# Reshaping an antibody against a Lactococcus carrier domain

The target is a carrier domain-containing protein from Lactococcus.

Target sequence (residues named without a prefix): MKEIIAKVSPLSASEIKDDDKLSSIGVDSLSIVEIIVGLEEKFNIEFDDSELNSEQLSSIPEILKLVNESLDK

Starting antibody Fv (heavy chain H:, light chain L:, each numbered sequentially): VH: QVQLLESGAVLARPGTSVKISCKASGFTFTDLRMHWVKQRPGQGLEWIGGNFRIYGKTMYDPKFQGRVTITADTSTSTVFMELSSLRSEDTAVYYCARREGPVRFYWGQGTLVTVSS VL: DIQMTQSPSSLSASVGDRVTITCKASQDISISLSWYQQKPEKAPKSLIYYTYVLQDGVPSRFSGSGSGTDYTLTISSLQPEDFATYYCLQALYPPWTFGGGTKVEIK

Modelled complex:
Amino acid sequence: MKEIIAKVSPLSASEIKDDDKLSSIGVDSLSIVEIIVGLEEKFNIEFDDSELNSEQLSSIPEILKLVNESLDK
Amino acid sequence: QVQLLESGAVLARPGTSVKISCKASGFTFTDLRMHWVKQRPGQGLEWIGGNFRIYGKTMYDPKFQGRVTITADTSTSTVFMELSSLRSEDTAVYYCARREGPVRFYWGQGTLVTVSS
Amino acid sequence: DIQMTQSPSSLSASVGDRVTITCKASQDISISLSWYQQKPEKAPKSLIYYTYVLQDGVPSRFSGSGSGTDYTLTISSLQPEDFATYYCLQALYPPWTFGGGTKVEIK
Repeated sequence: MKEIIAKVSPLSASEIKDDDKLSSIGVDSLSIVEIIVGLEEKFNIEFDDSELNSEQLSSIPEILKLVNESLDK
Repeated sequence: QVQLLESGAVLARPGTSVKISCKASGFTFTDLRMHWVKQRPGQGLEWIGGNFRIYGKTMYDPKFQGRVTITADTSTSTVFMELSSLRSEDTAVYYCARREGPVRFYWGQGTLVTVSS
Repeated sequence: DIQMTQSPSSLSASVGDRVTITCKASQDISISLSWYQQKPEKAPKSLIYYTYVLQDGVPSRFSGSGSGTDYTLTISSLQPEDFATYYCLQALYPPWTFGGGTKVEIK
């Protein structure tokens, strides 16, 4: 997860904290979409569009919830 | 070749029901995620309803709630939409649509439903 | 319910022109904005998903941008096959709602 985020952030993977808001570490809306698409491809999953509100996309723990919920289905 | 094939055109009377189908070809459904879209002649697109993972159920636009039922048969990779108590404003083309991953999106060819007195 | 205001409702342009179509949502819809192209008597065709993601088989002259409530579809150099009606769709909050459409005609 942190390595994927580091590709679209000025921070390195080791500098990214679990509770960081992605907007505060330079991750914009386009970058968030790149993350979401990357996760869908990596895990062969499809997020429900209605889960992708701004709070769900705000941090690593929230995005991991989306991934885990999709894998359980 | 992957596609969504819809059932044929229907001519119906007011007050009756219609059930149309959308069958996957070239892949097998692993879930019921399918959305239905209405288009009246010369008009724009209107979402009718669809199956949502987050809610664990089918959701409908309130304008259709009570008259629309979306069901599926995973063994035949077919989704159905039934519209009851037909009215003249239900005359439209009805499309099914489904996303398969981030860059693939499929649409049925459309089913014309004509409601005439 | 989310209202989607799409503008313009119609436009005329020449081959080679840059065309811009906008959709405004009545509230924040995050990344859940998609764009569709429809030609007369044909099913819609998906162009853009998640605001930015070009769908397979869609030419690179199409692009999407925006966030929050304001979203844009851009055709960088209009081609003859691009005459169609274009629709946005918000897909964050049911009922999902389309914009009213933009008819693109050749000048």

All structures and changes in binding here come from computation, not measurement.

## Mutant 1

Q: H:R99 forms salt bridges with E40 and D49, L:Y52 lies against S29, L30 and V33, and L:L92 meets S50, L52 and N53. What do H:R99K, L:Y52H and L:L92K do?

A: They are predicted to weaken binding greatly, and no reliable pose emerges. Lysine keeps the charge of H:R99 but may lack its ability to bridge separate acids.

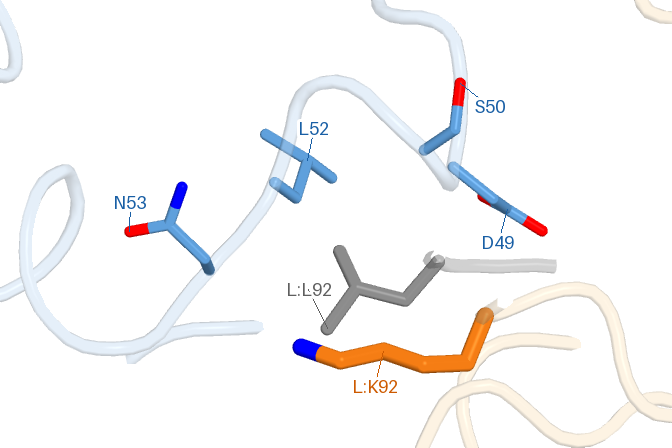
L:L92K near S50, L52 and N53, with the old side chain gray, the new one orange and target residues blue. In every panel, a dashed line is a polar contact in that particular model; the discussion ignores those that don't recur across predictions.

## Mutant 2

Q: H:I54 touches D48, S50 and E51, H:R99 pairs with E40 and D49, and L:I31 nestles among V33, L52 and L57. How do H:I54T, H:R99Y and L:I31D fare?

A: The calculation strongly disfavors them and leaves the contacts uncertain. Removing a cation near acids and placing an acid among hydrophobic residues are both plausible costs.

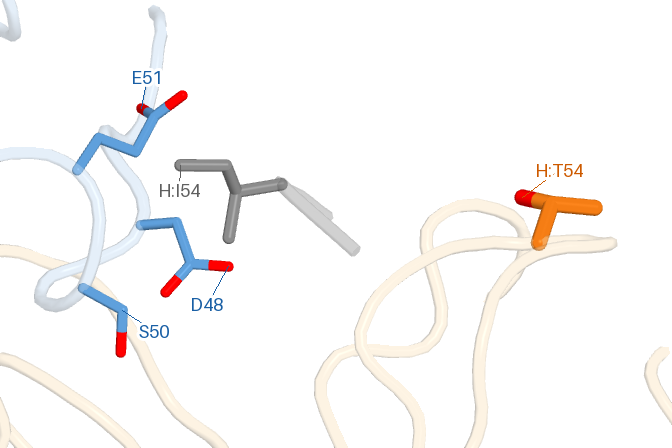
H:I54T near D48, S50 and E51, overlaid on the parent's pose.

## Mutant 3

Q: H:G101 grazes E46, while L:I31 and L:L92 both contact L52. What happens with the aromatic swaps H:G101Y, L:I31W and L:L92Y?

A: This mutant comes out far behind in the prediction, with no trustworthy placement. The rings may be too bulky.

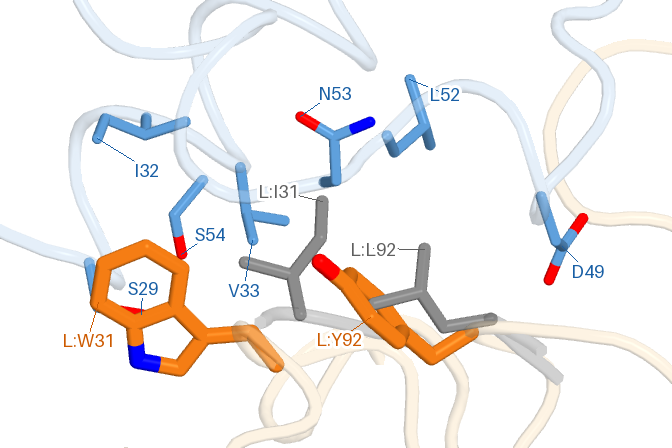
L:L92Y and L:I31W near V33, L52 and N53, overlaid on the parent's pose.

## Mutant 4

Q: H:R53 contacts D48 and K73, L:Y49 hydrogen-bonds to D49, and L:Y93 brushes N53. What follows from H:R53Y, L:Y49G and L:Y93F?

A: The modelled interface deteriorates sharply and its geometry is unresolved. Glycine offers D49 no side-chain partner, which may contribute.

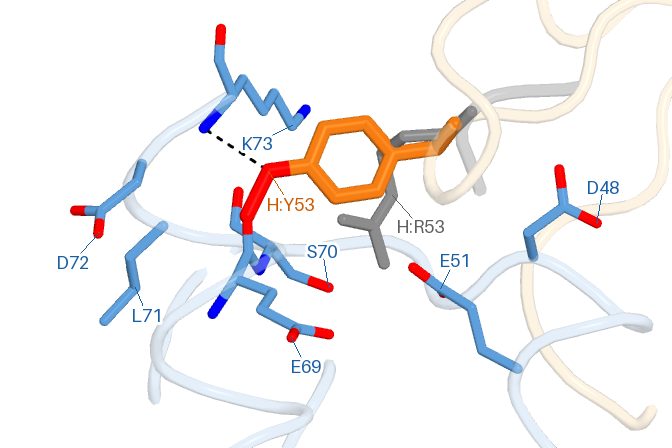
H:R53Y near D48, E51 and K73.

## Mutant 5

Q: H:R33 forms a salt bridge with E46, H:G101 skims that acid, and L:L92 rests on S50, L52 and N53. What about H:R33F, H:G101A and L:L92K?

A: The swaps are predicted to be very damaging. No dependable structure shows why, though phenylalanine cannot keep the salt bridge.

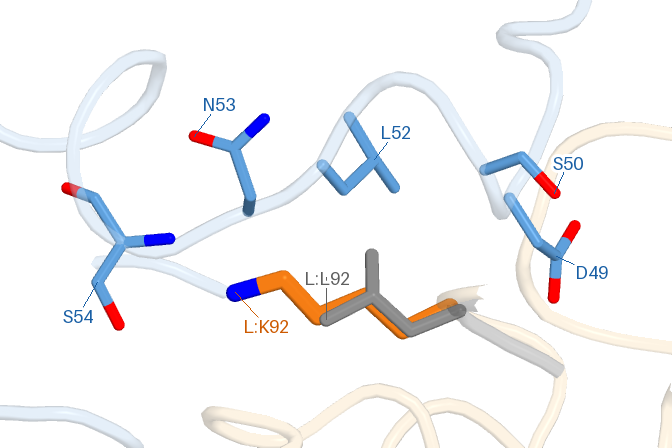
L:L92K near S50, L52 and N53, overlaid on the parent's pose.

## Mutant 6

Q: H:I54 adjoins S50 and E51, L:Y50 covers V33, I36 and V37 while hydrogen-bonding to E40, and L:Y52 covers L30. How do H:I54M, L:Y50E and L:Y52A compare?

A: Predicted binding is much weaker, and the pose is uncertain. Losing both rings probably uncovers the hydrophobic helix face, and the new glutamate may repel E40.

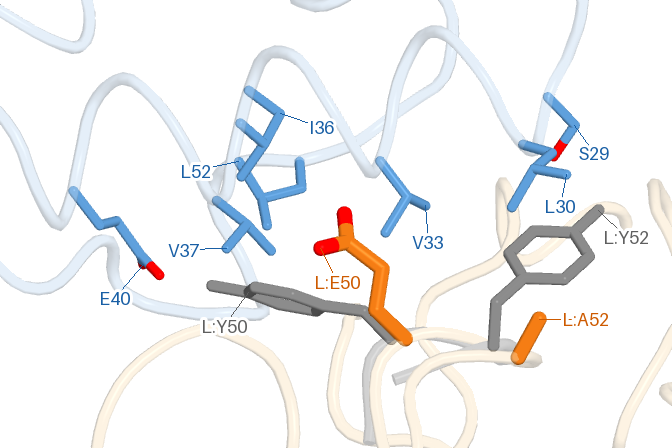
L:Y50E and L:Y52A near L30, V33 and E40, overlaid on the parent's pose.

## Mutant 7

Q: L:D28 hydrogen-bonds to S54, L:Y50 to E40, and the L:L92 backbone to S50. What is the effect of L:D28E, L:Y50F and L:L92W?

A: They are heavily disfavored by the calculation, which finds no convincing pose. Phenylalanine lacks a hydroxyl for E40, and tryptophan may crowd its site.

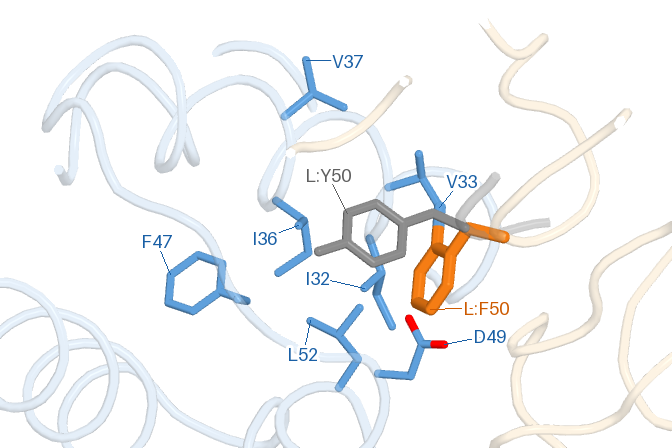
L:Y50F near V33, I36 and V37.

## Mutant 8

Q: L:D28, L:S30 and L:Y52 hydrogen-bond to S54, the L52 backbone and S29, respectively. Where do L:D28Q, L:S30G and L:Y52D lead?

A: The mutant falls far behind in the prediction, its contacts unclear. Glycine removes a hydroxyl, and aspartate probably suits L30 and V33 poorly.

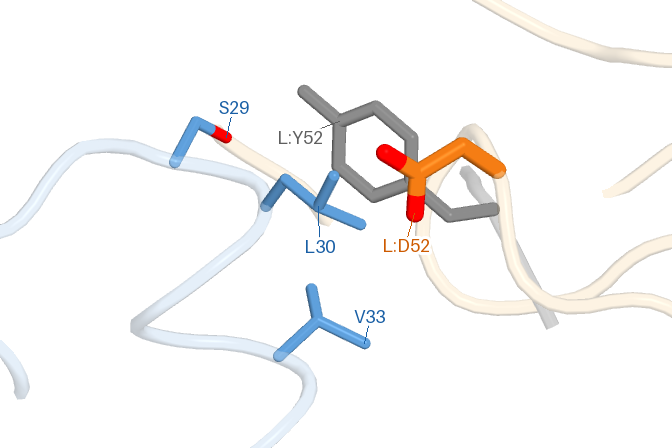
L:Y52D near S29, L30 and V33, overlaid on the parent's pose.

## Mutant 9

Q: H:R33 pairs with E46, L:D28 bonds to S54, and L:S30 touches L52 and N53. What do H:R33H, L:D28N and L:S30E bring?

A: They are predicted to weaken binding, though less severely than the earlier mutants. The pose is again unreliable, but mostly neutral histidine is probably a poorer partner for E46.

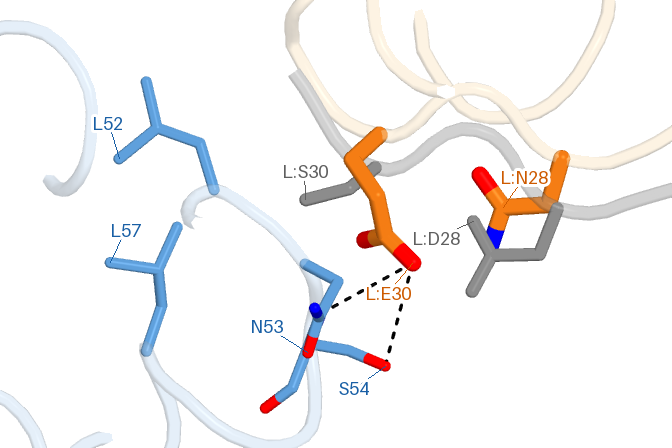
L:S30E and L:D28N near L52, N53 and S54.

## Mutant 10

Q: H:D31 has no lasting target contact, H:E100 grazes E46, and L:W96 brushes D49 and S50. How do H:D31N, H:E100D and L:W96R fare?

A: The modelled interface improves, and this mutant replaces the starting design as the parent sequence. H:N31 hydrogen-bonds to E46, and L:R96 in CDR-L3 forms a salt bridge with D49. Removing an acid and adding a base likely suits this acidic surface. H:D100 sits near the like-charged E46, so it may simply be carried along.

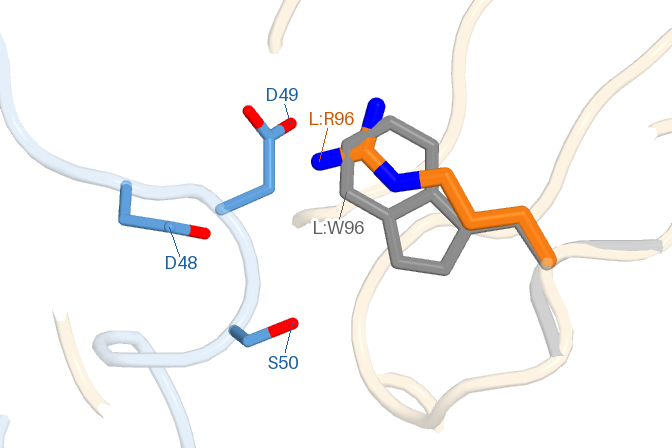
L:W96R near D48, D49 and S50.

## Mutant 11

Q: In the new parent sequence, H:F29 lies against N44, I45 and E46, H:F52 against S50, and L:A91 against D49. What do H:F29N, H:F52I and L:A91H do?

A: They are predicted to be highly damaging, with no credible pose. Lost aromatic packing or crowding beside D49 could be responsible.

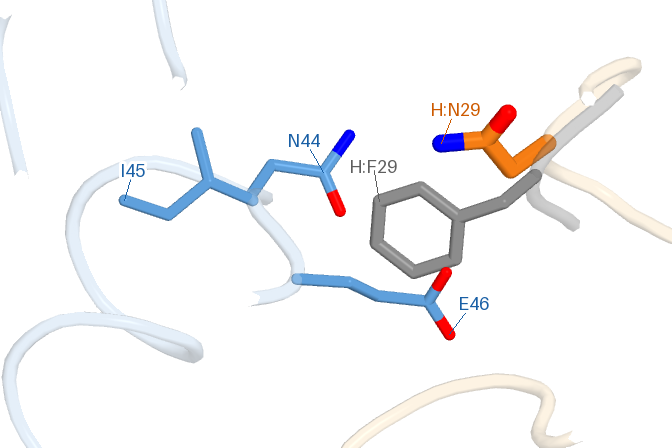
H:F29N near N44, I45 and E46, overlaid on the parent's pose.

## Mutant 12

Q: H:R53 now forms a salt bridge with E51 and hydrogen-bonds to S70 and the E69 backbone, while L:Y49 and L:Y50 bond to D49 and E40. What about H:R53E, L:Y49F and L:Y50V?

A: The calculation strongly disfavors them and cannot place the antibody reliably. Likely costs include an acid facing E51, lost hydroxyls and thinner coverage of the helix.

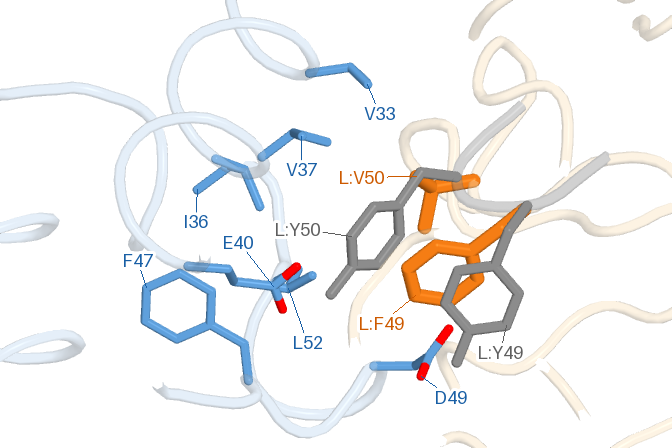
L:Y50V and L:Y49F near V37, E40 and D49, overlaid on the parent's pose.

## Mutant 13

Q: H:R33 now only skims E46, H:R53 pairs with E51, and L:V53 lightly touches V33 and V37. What comes of H:R33Y, H:R53F and L:V53P?

A: Predicted binding weakens greatly, and the arrangement is uncertain. Losing positive charge probably hurts, and proline may distort CDR-L2.

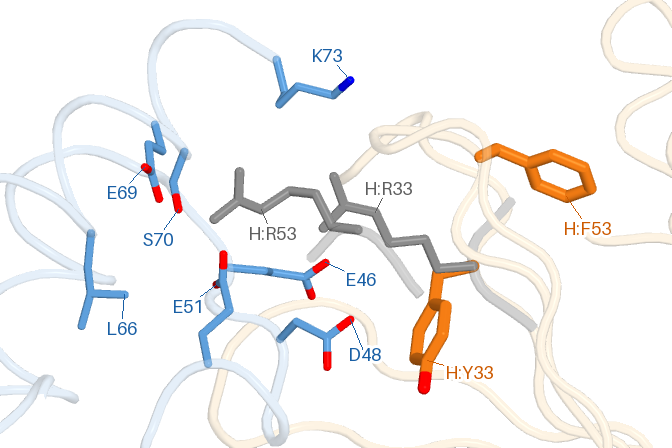
H:R53F and H:R33Y near E46, D48 and E51, overlaid on the parent's pose.

## Mutant 14

Q: H:I54 rests on S50 and E51, H:D100 sits near E46, and L:Y52 covers S29, L30 and V33. How do H:I54S, H:D100T and L:Y52G compare?

A: The modelled interface deteriorates greatly. H:S54 gains hydrogen bonds to D48 and S50, and H:T100 removes the like charge beside E46, but L:G52 has no stable contact. Backbone hydrogen bonds also vanish from H:G101 to E46 and from L:A91 and L:L92 to S50. These losses apparently outweigh the gains.

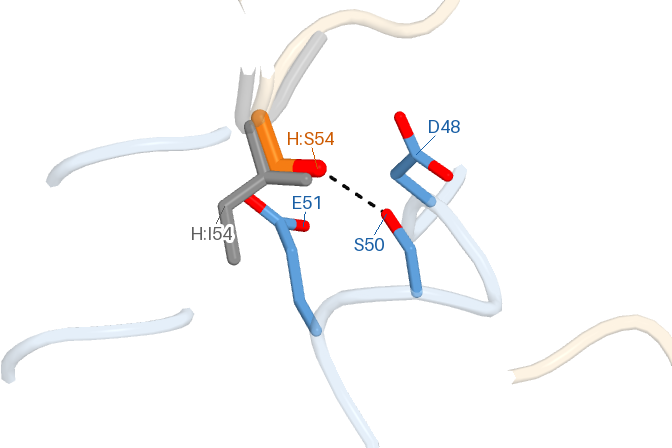
H:I54S near D48, S50 and E51.

## Mutant 15

Q: H:V103 makes no consistent contact, L:S32 hydrogen-bonds to the D49 backbone, and the framework residue L:Y49 also bonds to D49. What happens with H:V103R, L:S32T and L:Y49R?

A: The swaps are predicted to be advantageous, and all are kept. H:R103 forms a salt bridge with E41, L:R49 does so with D49, and L:T32 rests against D49. H:R99 gains a salt bridge with E46, while L:I31 loses contact with L52. Better charge pairing is the likely reason, although no swap is tested alone.

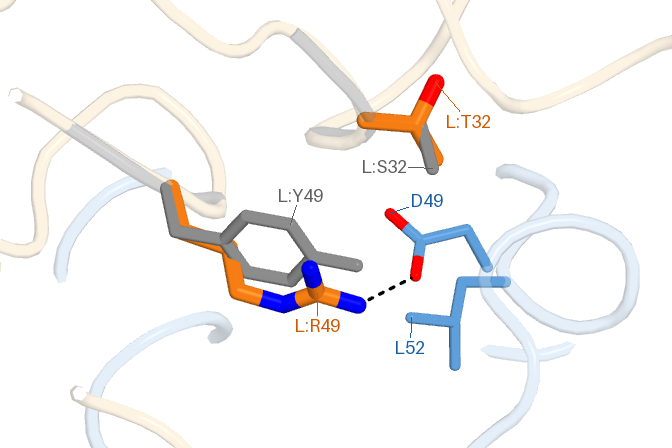
L:S32T and L:Y49R near D49 and L52.

## What this target wants

Mutant 15 is the best design, carrying H:D31N, H:E100D, H:V103R, L:S32T, L:Y49R and L:W96R. It comes out far ahead of the start in the prediction, with moderate confidence in its interface.

Final sequence: VH: QVQLLESGAVLARPGTSVKISCKASGFTFTNLRMHWVKQRPGQGLEWIGGNFRIYGKTMYDPKFQGRVTITADTSTSTVFMELSSLRSEDTAVYYCARRDGPRRFYWGQGTLVTVSS VL: DIQMTQSPSSLSASVGDRVTITCKASQDISITLSWYQQKPEKAPKSLIRYTYVLQDGVPSRFSGSGSGTDYTLTISSLQPEDFATYYCLQALYPPRTFGGGTKVEIK

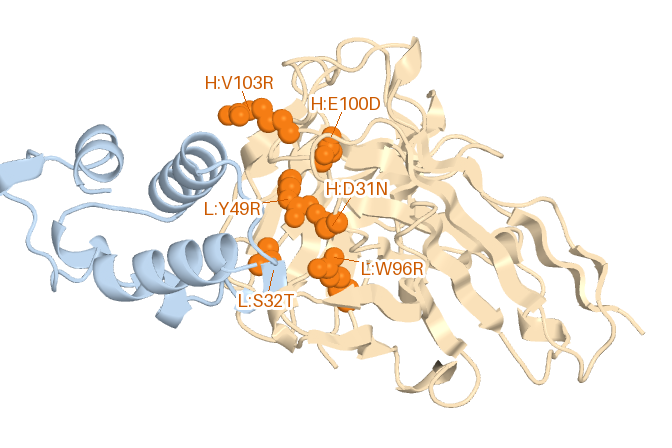
The final complex, with the target pale blue, the binder pale orange and side chains that differ from the start as orange spheres.

The predictions favor arginines facing the target's acids: H:R99 at E40 and E46, H:R103 at E41, H:R53 at E51 and L:R49 at D49. L:R96 pairs with D49 when introduced, but is not among the final model's main contacts. Neutral H:N31 adds a hydrogen bond to E46.

They also favor keeping the hydrophobic surface covered, with tyrosines L:Y50 and L:Y52 along the helix from S29 to E40, and L:I31 against V33 and L57. Aromatic H:F29 covers N44 to E46, while nonpolar H:F52, H:I54, L:A91 and L:L92 surround D49 and S50.

Mutants that replace H:R53 or H:R99, put acids against hydrophobic residues, remove the CDR-L2 tyrosines, or enlarge L:I31, L:A91 or L:L92 are all disfavored by the calculation. Because the swaps always come in groups, these preferences for individual positions remain inferences.